# Nanobody variants against CzrA

The target is the HTH-type transcriptional repressor CzrA from Anaerococcus.

Target sequence: MEKSFENVSNNDLFDLANLFKVFSDSTRIRILFSLFDYEKNVNTISKELNLSQSAISHQLRYLKDSNLVKSQRDGQAMIYALSDRHVKFIIKLGLEHLYEDR

Starting nanobody, numbered sequentially along the chain: QVQLVESGGGMVQPGGSLRLSCAASGFILRLDAMHWVRRAPGKGPEWVSTIKVVNGATYYADSVKGRFTISRDNAKNTLYLQMNSLKPEDTALYYCAKEGDSPYTEYDALEYWGQGTQVTVSS

Predicted complex (target, then binder):
């Protein structure tokens, strides 16, 4: 029986750094937070954040390419959700850390 | 450690009102979806209400819609359930609950519960 434990490589740490670069933008963080509870289309996100639909669509494409959101067709509209629970927990833990010093 | 402590239950007549409280500690309440669940005598758990994270969207079981209001006070880290127009059918042990704190916990499982507070609606 072989134990299954992987060492964290330098490539893994490079990828982690790139992941955090995606989180380092306030607009992208606001979009990700807006998806905390349920999936949404571009129009809904645009209204909630008071940003143009084109700006939201641009950021959603970037987030999707970064595997932080996923999309599916719902009729004629595209809807977006967080790609998995890890994305939600990264943001939640960050906020909890920030609140610990208050 | 996550703790949820319900209070505010009691005995009321039909048509009466109660406000339940759920004091939360060990986590920041506004960062989690929060739920009220009840257990009537001889029955399994029944979902009552949910308040979500982003804009505080609220959801209710059909049996309580229009009569119950879920809310929270983020400064006090406390969840509330305002119960109006109470009926004998609302008699139950009321719990507040939340999902687990790990992406690896069972999907949709309510992992943390309080002790419950008893609500009894009778003449």
């Amino acid at each position: 029986m072989e134990k299954s434990f992987e060492n964290v490589s330098n490539n893994d740490l490079f990828d982690l750094a790139n992941l955090f670069k995606v989180f380092s933008d306030s607009t992208r963080i606001r979009i990700l937070f807006s998806l905390f509870d349920y999936e949404k289309n571009v129009n809904t996100i645009s209204k909630e954040l008071n940003l143009s639909q084109s700006a939201i669509s641009h950021q959603l494409r970037y987030l999707k390419d970064s595997n932080l959101v996923k999309s599916q067709r719902d009729g004629q509209a595209m809807i977006y959700a967080l790609s998995d629970r890890h994305v939600k927990f990264i943001i939640k833990l960050g906020l909890e850390h920030l609140y610990e010093d208050r | 450690q996550v703790q949820l402590v319900e209070s505010g239950g009691g005995m009321v007549q039909p048509g009466g009102s109660l406000r339940l409280s759920c004091a939360a500690s060990g986590f920041i309440l506004r960062l989690d979806a929060m739920h009220w669940v009840r257990r009537a005598p001889g029955k399994g758990p029944e979902w009552v209400s949910t308040i979500k994270v982003v804009n505080g969207a609220t959801y209710y079981a059909d049996s309580v819609k229009g009569r119950f209001t879920i809310s929270r006070d983020n400064a006090k880290n406390t969840l509330y359930l305002q119960m109006n127009s109470l009926k004998p059918e609302d008699t139950a042990l009321y719990y507040c609950a939340k999902e687990g704190d790990s992406p690896y916990t069972e999907y949709d499982a309510l992992e943390y519960w309080g002790q419950g507070t008893q609500v009894t609606v009778s003449s």

All structures and effects on binding described here come from computation, not from measurement.

## Step 1: V53->H + P103->K

Binder V53 in CDR2 rests against target F33 and F36, and its backbone hydrogen-bonds to D37. Binder P103 in CDR3 lies on target R85, H86 and F89. Computed binding goes down sharply, with no reliable complex predicted, so the start remains the working design. Both replacements put larger, polar groups against aromatic surfaces, and either could be responsible.

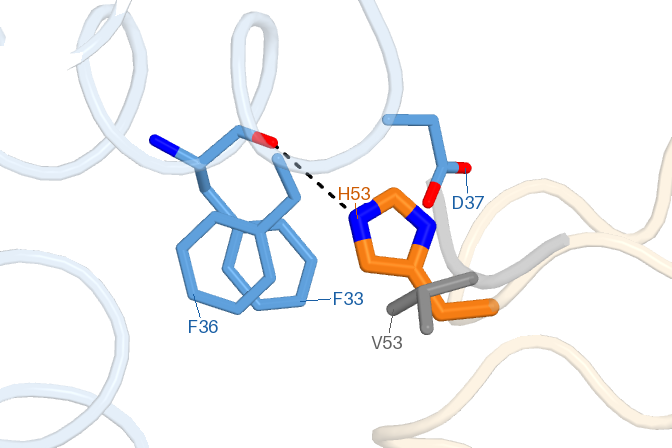
V53->H beside target F33, F36 and D37, with the old side chain gray, the new one orange and target residues blue. Here and below, any dashes link polar atoms that lie close in one sampled model; a bond that most other predictions lack is treated as absent in the text.

## Step 2: I28->F + K52->H

Binder I28 in CDR1 touches target E96 and Y99, while K52 in CDR2 touches target D37. The pair outperforms the start in silico and becomes the working design. The new residues keep those partners, with F28 also reaching target E100 and H52 target Y38. Binder G100 gains a backbone hydrogen bond to target R85, though V54 loses its packing against target F36 and D37. The rings probably cover more surface, but their shares cannot be separated.

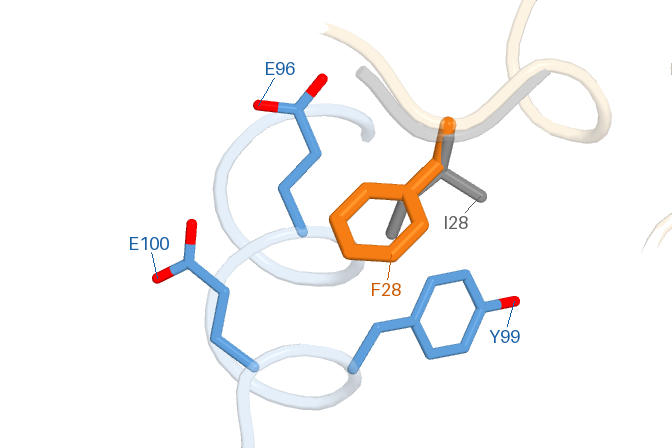
I28->F with target E96, Y99 and E100.

## Step 3: P103->Q + T105->E

In CDR3, P103 sits against target R85, H86 and F89, and T105 hydrogen-bonds to R85 through backbone and side chain. The combination is expected to hurt and is dropped. Q103 shifts to target L82 and D84, binder Y104 reaches target L35, D37 and Y38, and E105 finds no lasting partner. Binder E99 and G100 lose their links to R85, suggesting that the new contacts do not make up for a displaced loop.

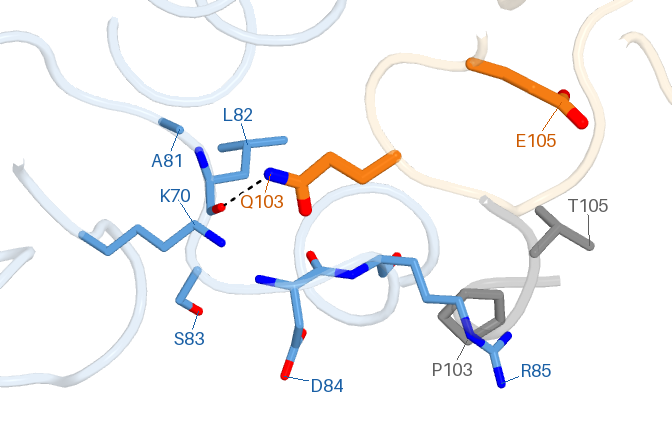
P103->Q + T105->E near target L82, D84 and R85, with the old binder laid onto the new pose.

## Step 4: P103->D

The same proline, against target R85, H86 and F89, now changes alone. Computed binding goes down, and P103 stays. Despite the positive R85 nearby, D103 makes no stable contact, although binder D101 now touches target F89. Proline's nonpolar ring and constrained backbone probably matter more here than a complementary charge.

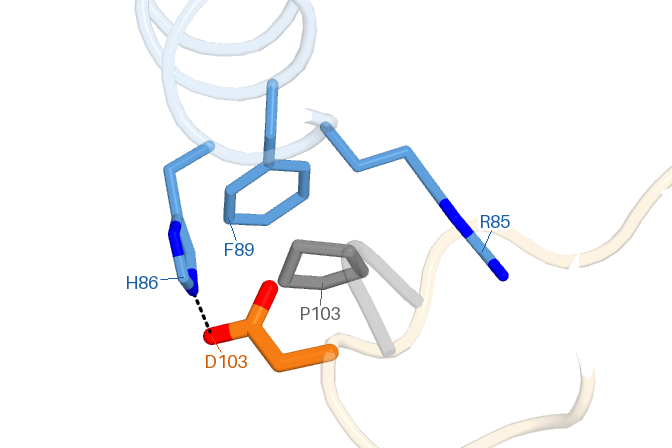
P103->D with target R85, H86 and F89.

## Step 5: L31->D + G100->Y

Binder L31 in CDR1 nestles among target helix residues K92, L95, E96 and Y99, and the backbone of G100 in CDR3 bonds to target R85. The variant underperforms badly in silico and is discarded. No dependable arrangement emerges. Aspartate may spoil a nonpolar contact and repel E96, or tyrosine may crowd the space glycine leaves.

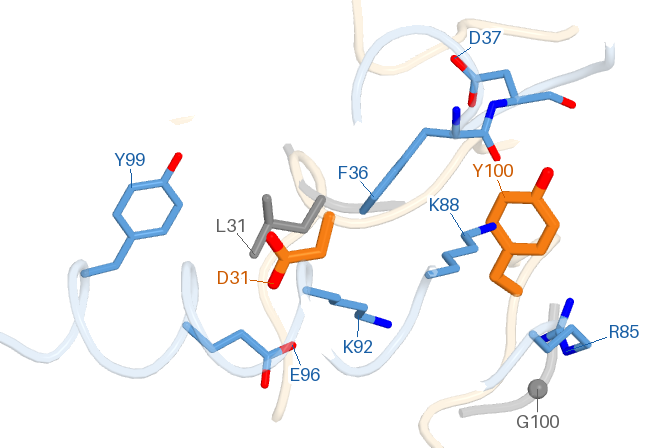
L31->D + G100->Y laid onto the earlier design's pose, near target R85, K88, K92, E96 and Y99.

## Step 6: T105->Q

Binder T105 holds target R85 through both backbone and side chain. Computed binding is essentially unchanged, and the working design keeps threonine. Q105 retains only the backbone bond, and binder Y107 stops resting on R85, so the lost contacts seem to contribute little.

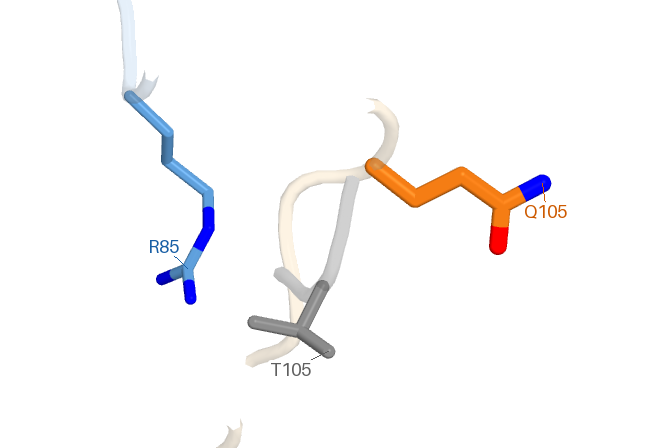
T105->Q beside target R85.

## Step 7: T105->S

Serine removes a methyl group from the same threonine, the hydrogen-bond partner of target R85. Computed binding goes up, and S105 is carried forward. It keeps only the backbone bond, while binder S102 loses its own backbone bond to R85. The contacts do not explain the gain.

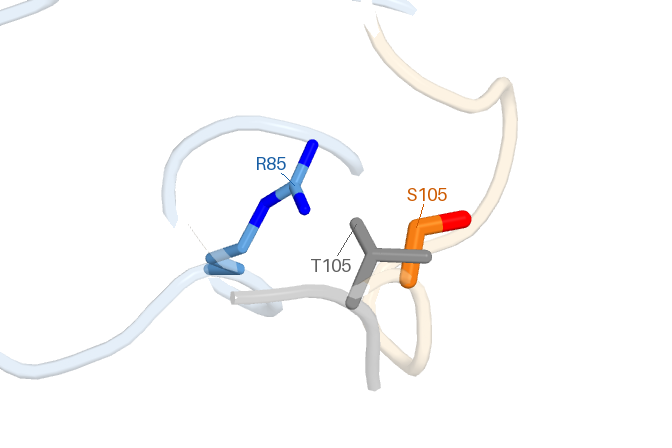
T105->S beside target R85.

## Step 8: L31->P

Binder L31 lies against target K92, L95, E96 and Y99. This replacement is expected to hurt severely and is not kept. The nanobody can no longer be placed with confidence. Proline probably cannot fill the space that leucine occupies, and it may also distort CDR1.

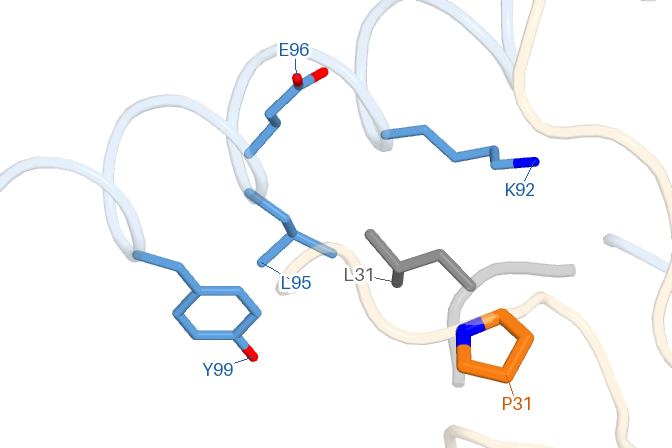
L31->P with target K92, L95, E96 and Y99.

## Step 9: S102->D

Binder S102 in CDR3 only grazes target R85 and F89. Computed binding holds level, and serine stays. D102 is just as peripheral, apparently too loosely placed to pair its charge with R85.

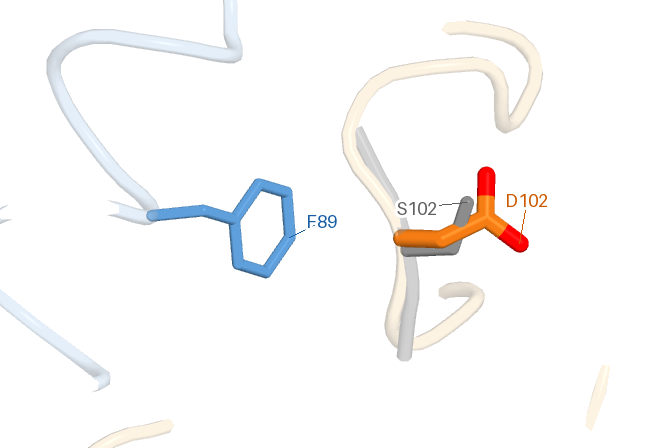
S102->D near target F89.

## Step 10: L31->Y + H52->E

Binder L31 meets target K92, L95, E96 and Y99, and H52 meets target D37 and Y38. Computed binding goes down steeply, and neither replacement is kept. With no credible complex to inspect, the cause is uncertain: tyrosine may be too bulky for the leucine site, and glutamate may repel D37.

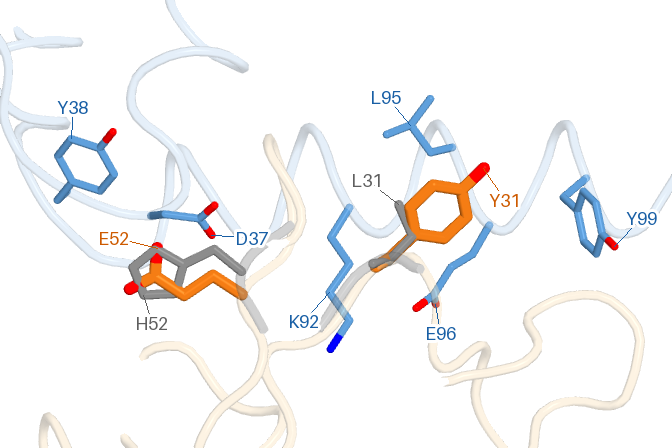
L31->Y + H52->E with target D37, Y38, K92, L95, E96 and Y99.

## Step 11: S102->N

Binder S102 sits at the fringe of target R85 and F89. The variant performs about the same in silico and is set aside. N102 remains marginal, and binder S105 loses its backbone bond to R85, which suggests that this bond is dispensable.

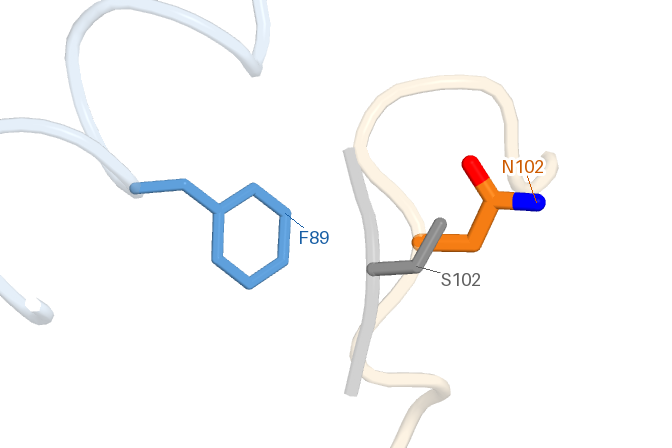
S102->N near target F89.

## Step 12: R30->H + D101->S

Binder R30 in CDR1 leans on target Y99, and D101 in CDR3 forms a salt bridge with target K92. The pair underperforms in silico, leaving the working design as it is. H30 keeps the Y99 contact and adds a hydrogen bond, while S101 merely brushes target F89. The lost salt bridge is a plausible cause, although neither replacement is tested alone.

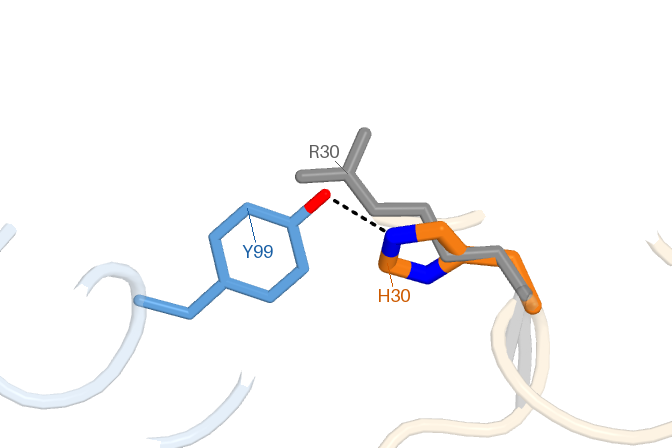
R30->H beside target Y99.

## Step 13: N55->R

Binder N55 in CDR2 hardly reaches target E48. Computed binding shows no real change, so asparagine remains. R55 lies against E48 without forming a salt bridge, and this edge contact seems to add little.

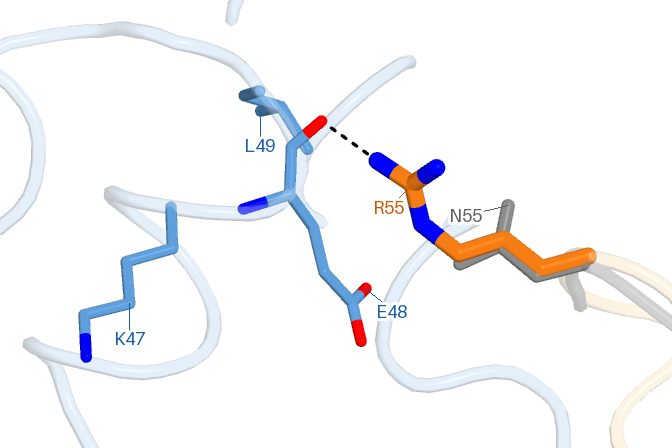
N55->R with target K47, E48 and L49.

## Step 14: L31->P + D101->L

Binder L31 contacts target K92, L95, E96 and Y99, and binder D101 pairs with the charge of K92. Computed binding goes far down, and the variant is dropped. No trustworthy binding mode is found. L31->P alone does as much in step 8, so little can be learned about D101->L.

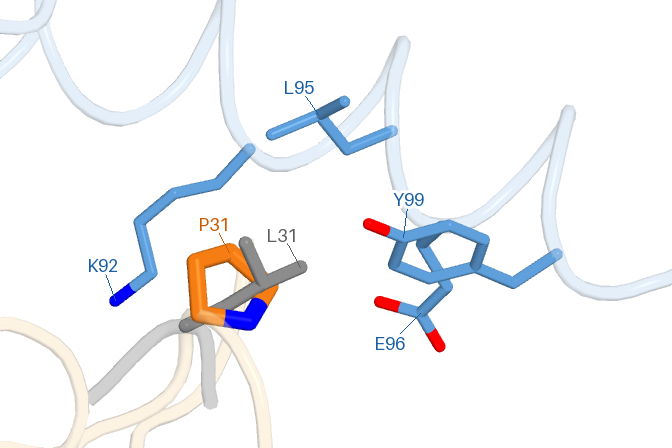
L31->P among target K92, L95, E96 and Y99.

## Step 15: H52->K + P103->H

Binder H52 covers target D37 and Y38, and P103 covers target R85, H86 and F89. These replacements are expected to hurt greatly and are rejected. K52 touches only D37, and H103 only H86. Binder Y104 also lets go of H86, and E99 loses its salt bridge to R85. As in step 3, removing the proline may unsettle CDR3, though the lost Y38 contact could contribute.

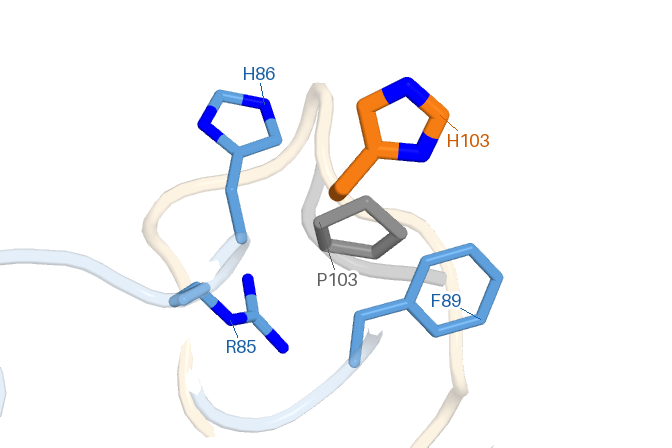
P103->H with target R85, H86 and F89.

## Step 16: Y107->K

Binder Y107 in CDR3 rests on target R85 and hydrogen-bonds to its backbone. Lysine outperforms it in silico and joins the working design. K107 scarcely contacts R85, so the direct contacts do not account for the result. A longer-range attraction to target D84 is possible, but no salt bridge appears.

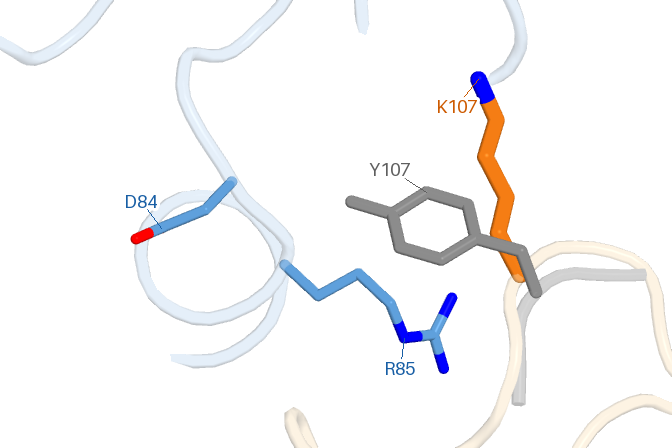
Y107->K near target D84 and R85.

## Step 17: S105->T

Binder S105, whose backbone bonds to target R85, reverts to threonine. Computed binding stays about level, and serine is retained. The side-chain hydrogen bond to R85 returns without evident benefit. Serine's advantage in step 7 may depend on its surroundings, which now include K107.

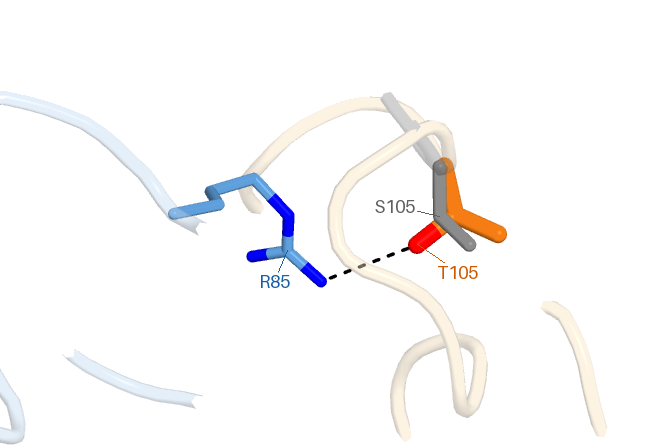
S105->T beside target R85.

## Step 18: H52->Y + Y59->I

In CDR2, H52 sits against target D37 and Y38, while Y59 only skims Y38. The pair is expected to help and is carried forward. Y52 has the same partners as histidine, and I59 has no persistent target contact. The larger ring at 52 may fit more closely, perhaps with room made at 59, but neither replacement can take sole credit.

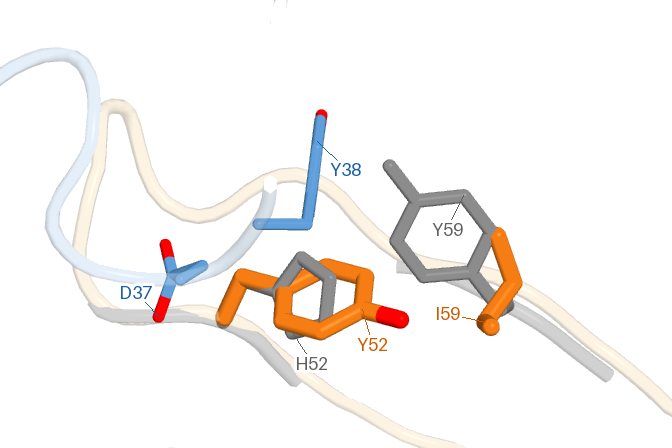
H52->Y + Y59->I with target D37 and Y38.

## Step 19: F28->M + S102->T

Binder F28 touches target E96, Y99 and E100, and the S102 backbone at this stage bonds to target R85. Computed binding is about the same, and the working design stands. M28 loses E100, and T102 only lightly meets R85 and F89. Neither lost contact appears essential.

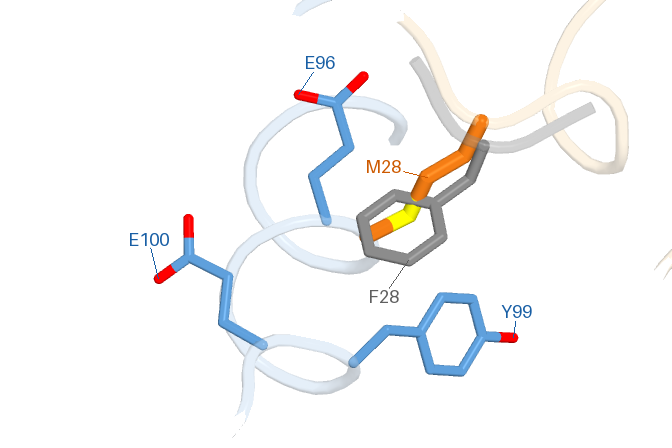
F28->M with target E96, Y99 and E100.

## The final design

The best variant is that of step 18, which far outperforms the start in silico. It carries I28->F + K52->Y + Y59->I + T105->S + Y107->K, and its interface is predicted with confidence.

Final sequence: QVQLVESGGGMVQPGGSLRLSCAASGFFLRLDAMHWVRRAPGKGPEWVSTIYVVNGATIYADSVKGRFTISRDNAKNTLYLQMNSLKPEDTALYYCAKEGDSPYSEKDALEYWGQGTQVTVSS

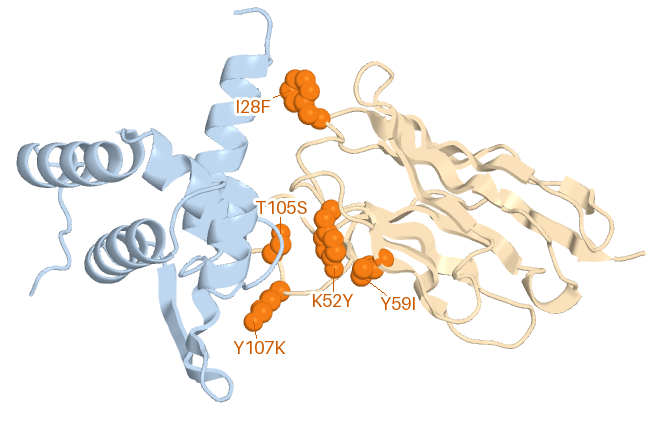
The whole final complex, with the target pale blue, the binder pale orange and side chains that differ from the start as orange spheres.

## What CzrA wants from a binder

Along the target helix bearing K92, L95, E96 and Y99, the predictions favor leucine at binder position 31 and a large nonpolar residue such as phenylalanine at 28. Beside them, binder R30 rests on Y99 and D32 pairs with K92.

Around target F33 to Y38, they favor an aromatic ring at binder position 52. Binder V53 and V54 supply compact nonpolar side chains against F33 and backbone hydrogen bonds to D37.

At target R85, H86 and F89, they favor proline at binder position 103. It appears to hold CDR3 so that Y104 meets H86, the G100 backbone meets R85, and E99 forms salt bridges with target R85 and K88. Serine or threonine suits binder position 105, and lysine is preferred to tyrosine at 107. Positions 55 and 102 tolerate the polar replacements tried.

The predictions argue most clearly against replacing binder L31 or P103, since every such variant underperforms. Histidine at 53, glutamate or lysine at 52, tyrosine at 100 and loss of the acid at 101 also call for caution, though that evidence comes only from paired replacements, and the D101 salt bridge is absent from the final model.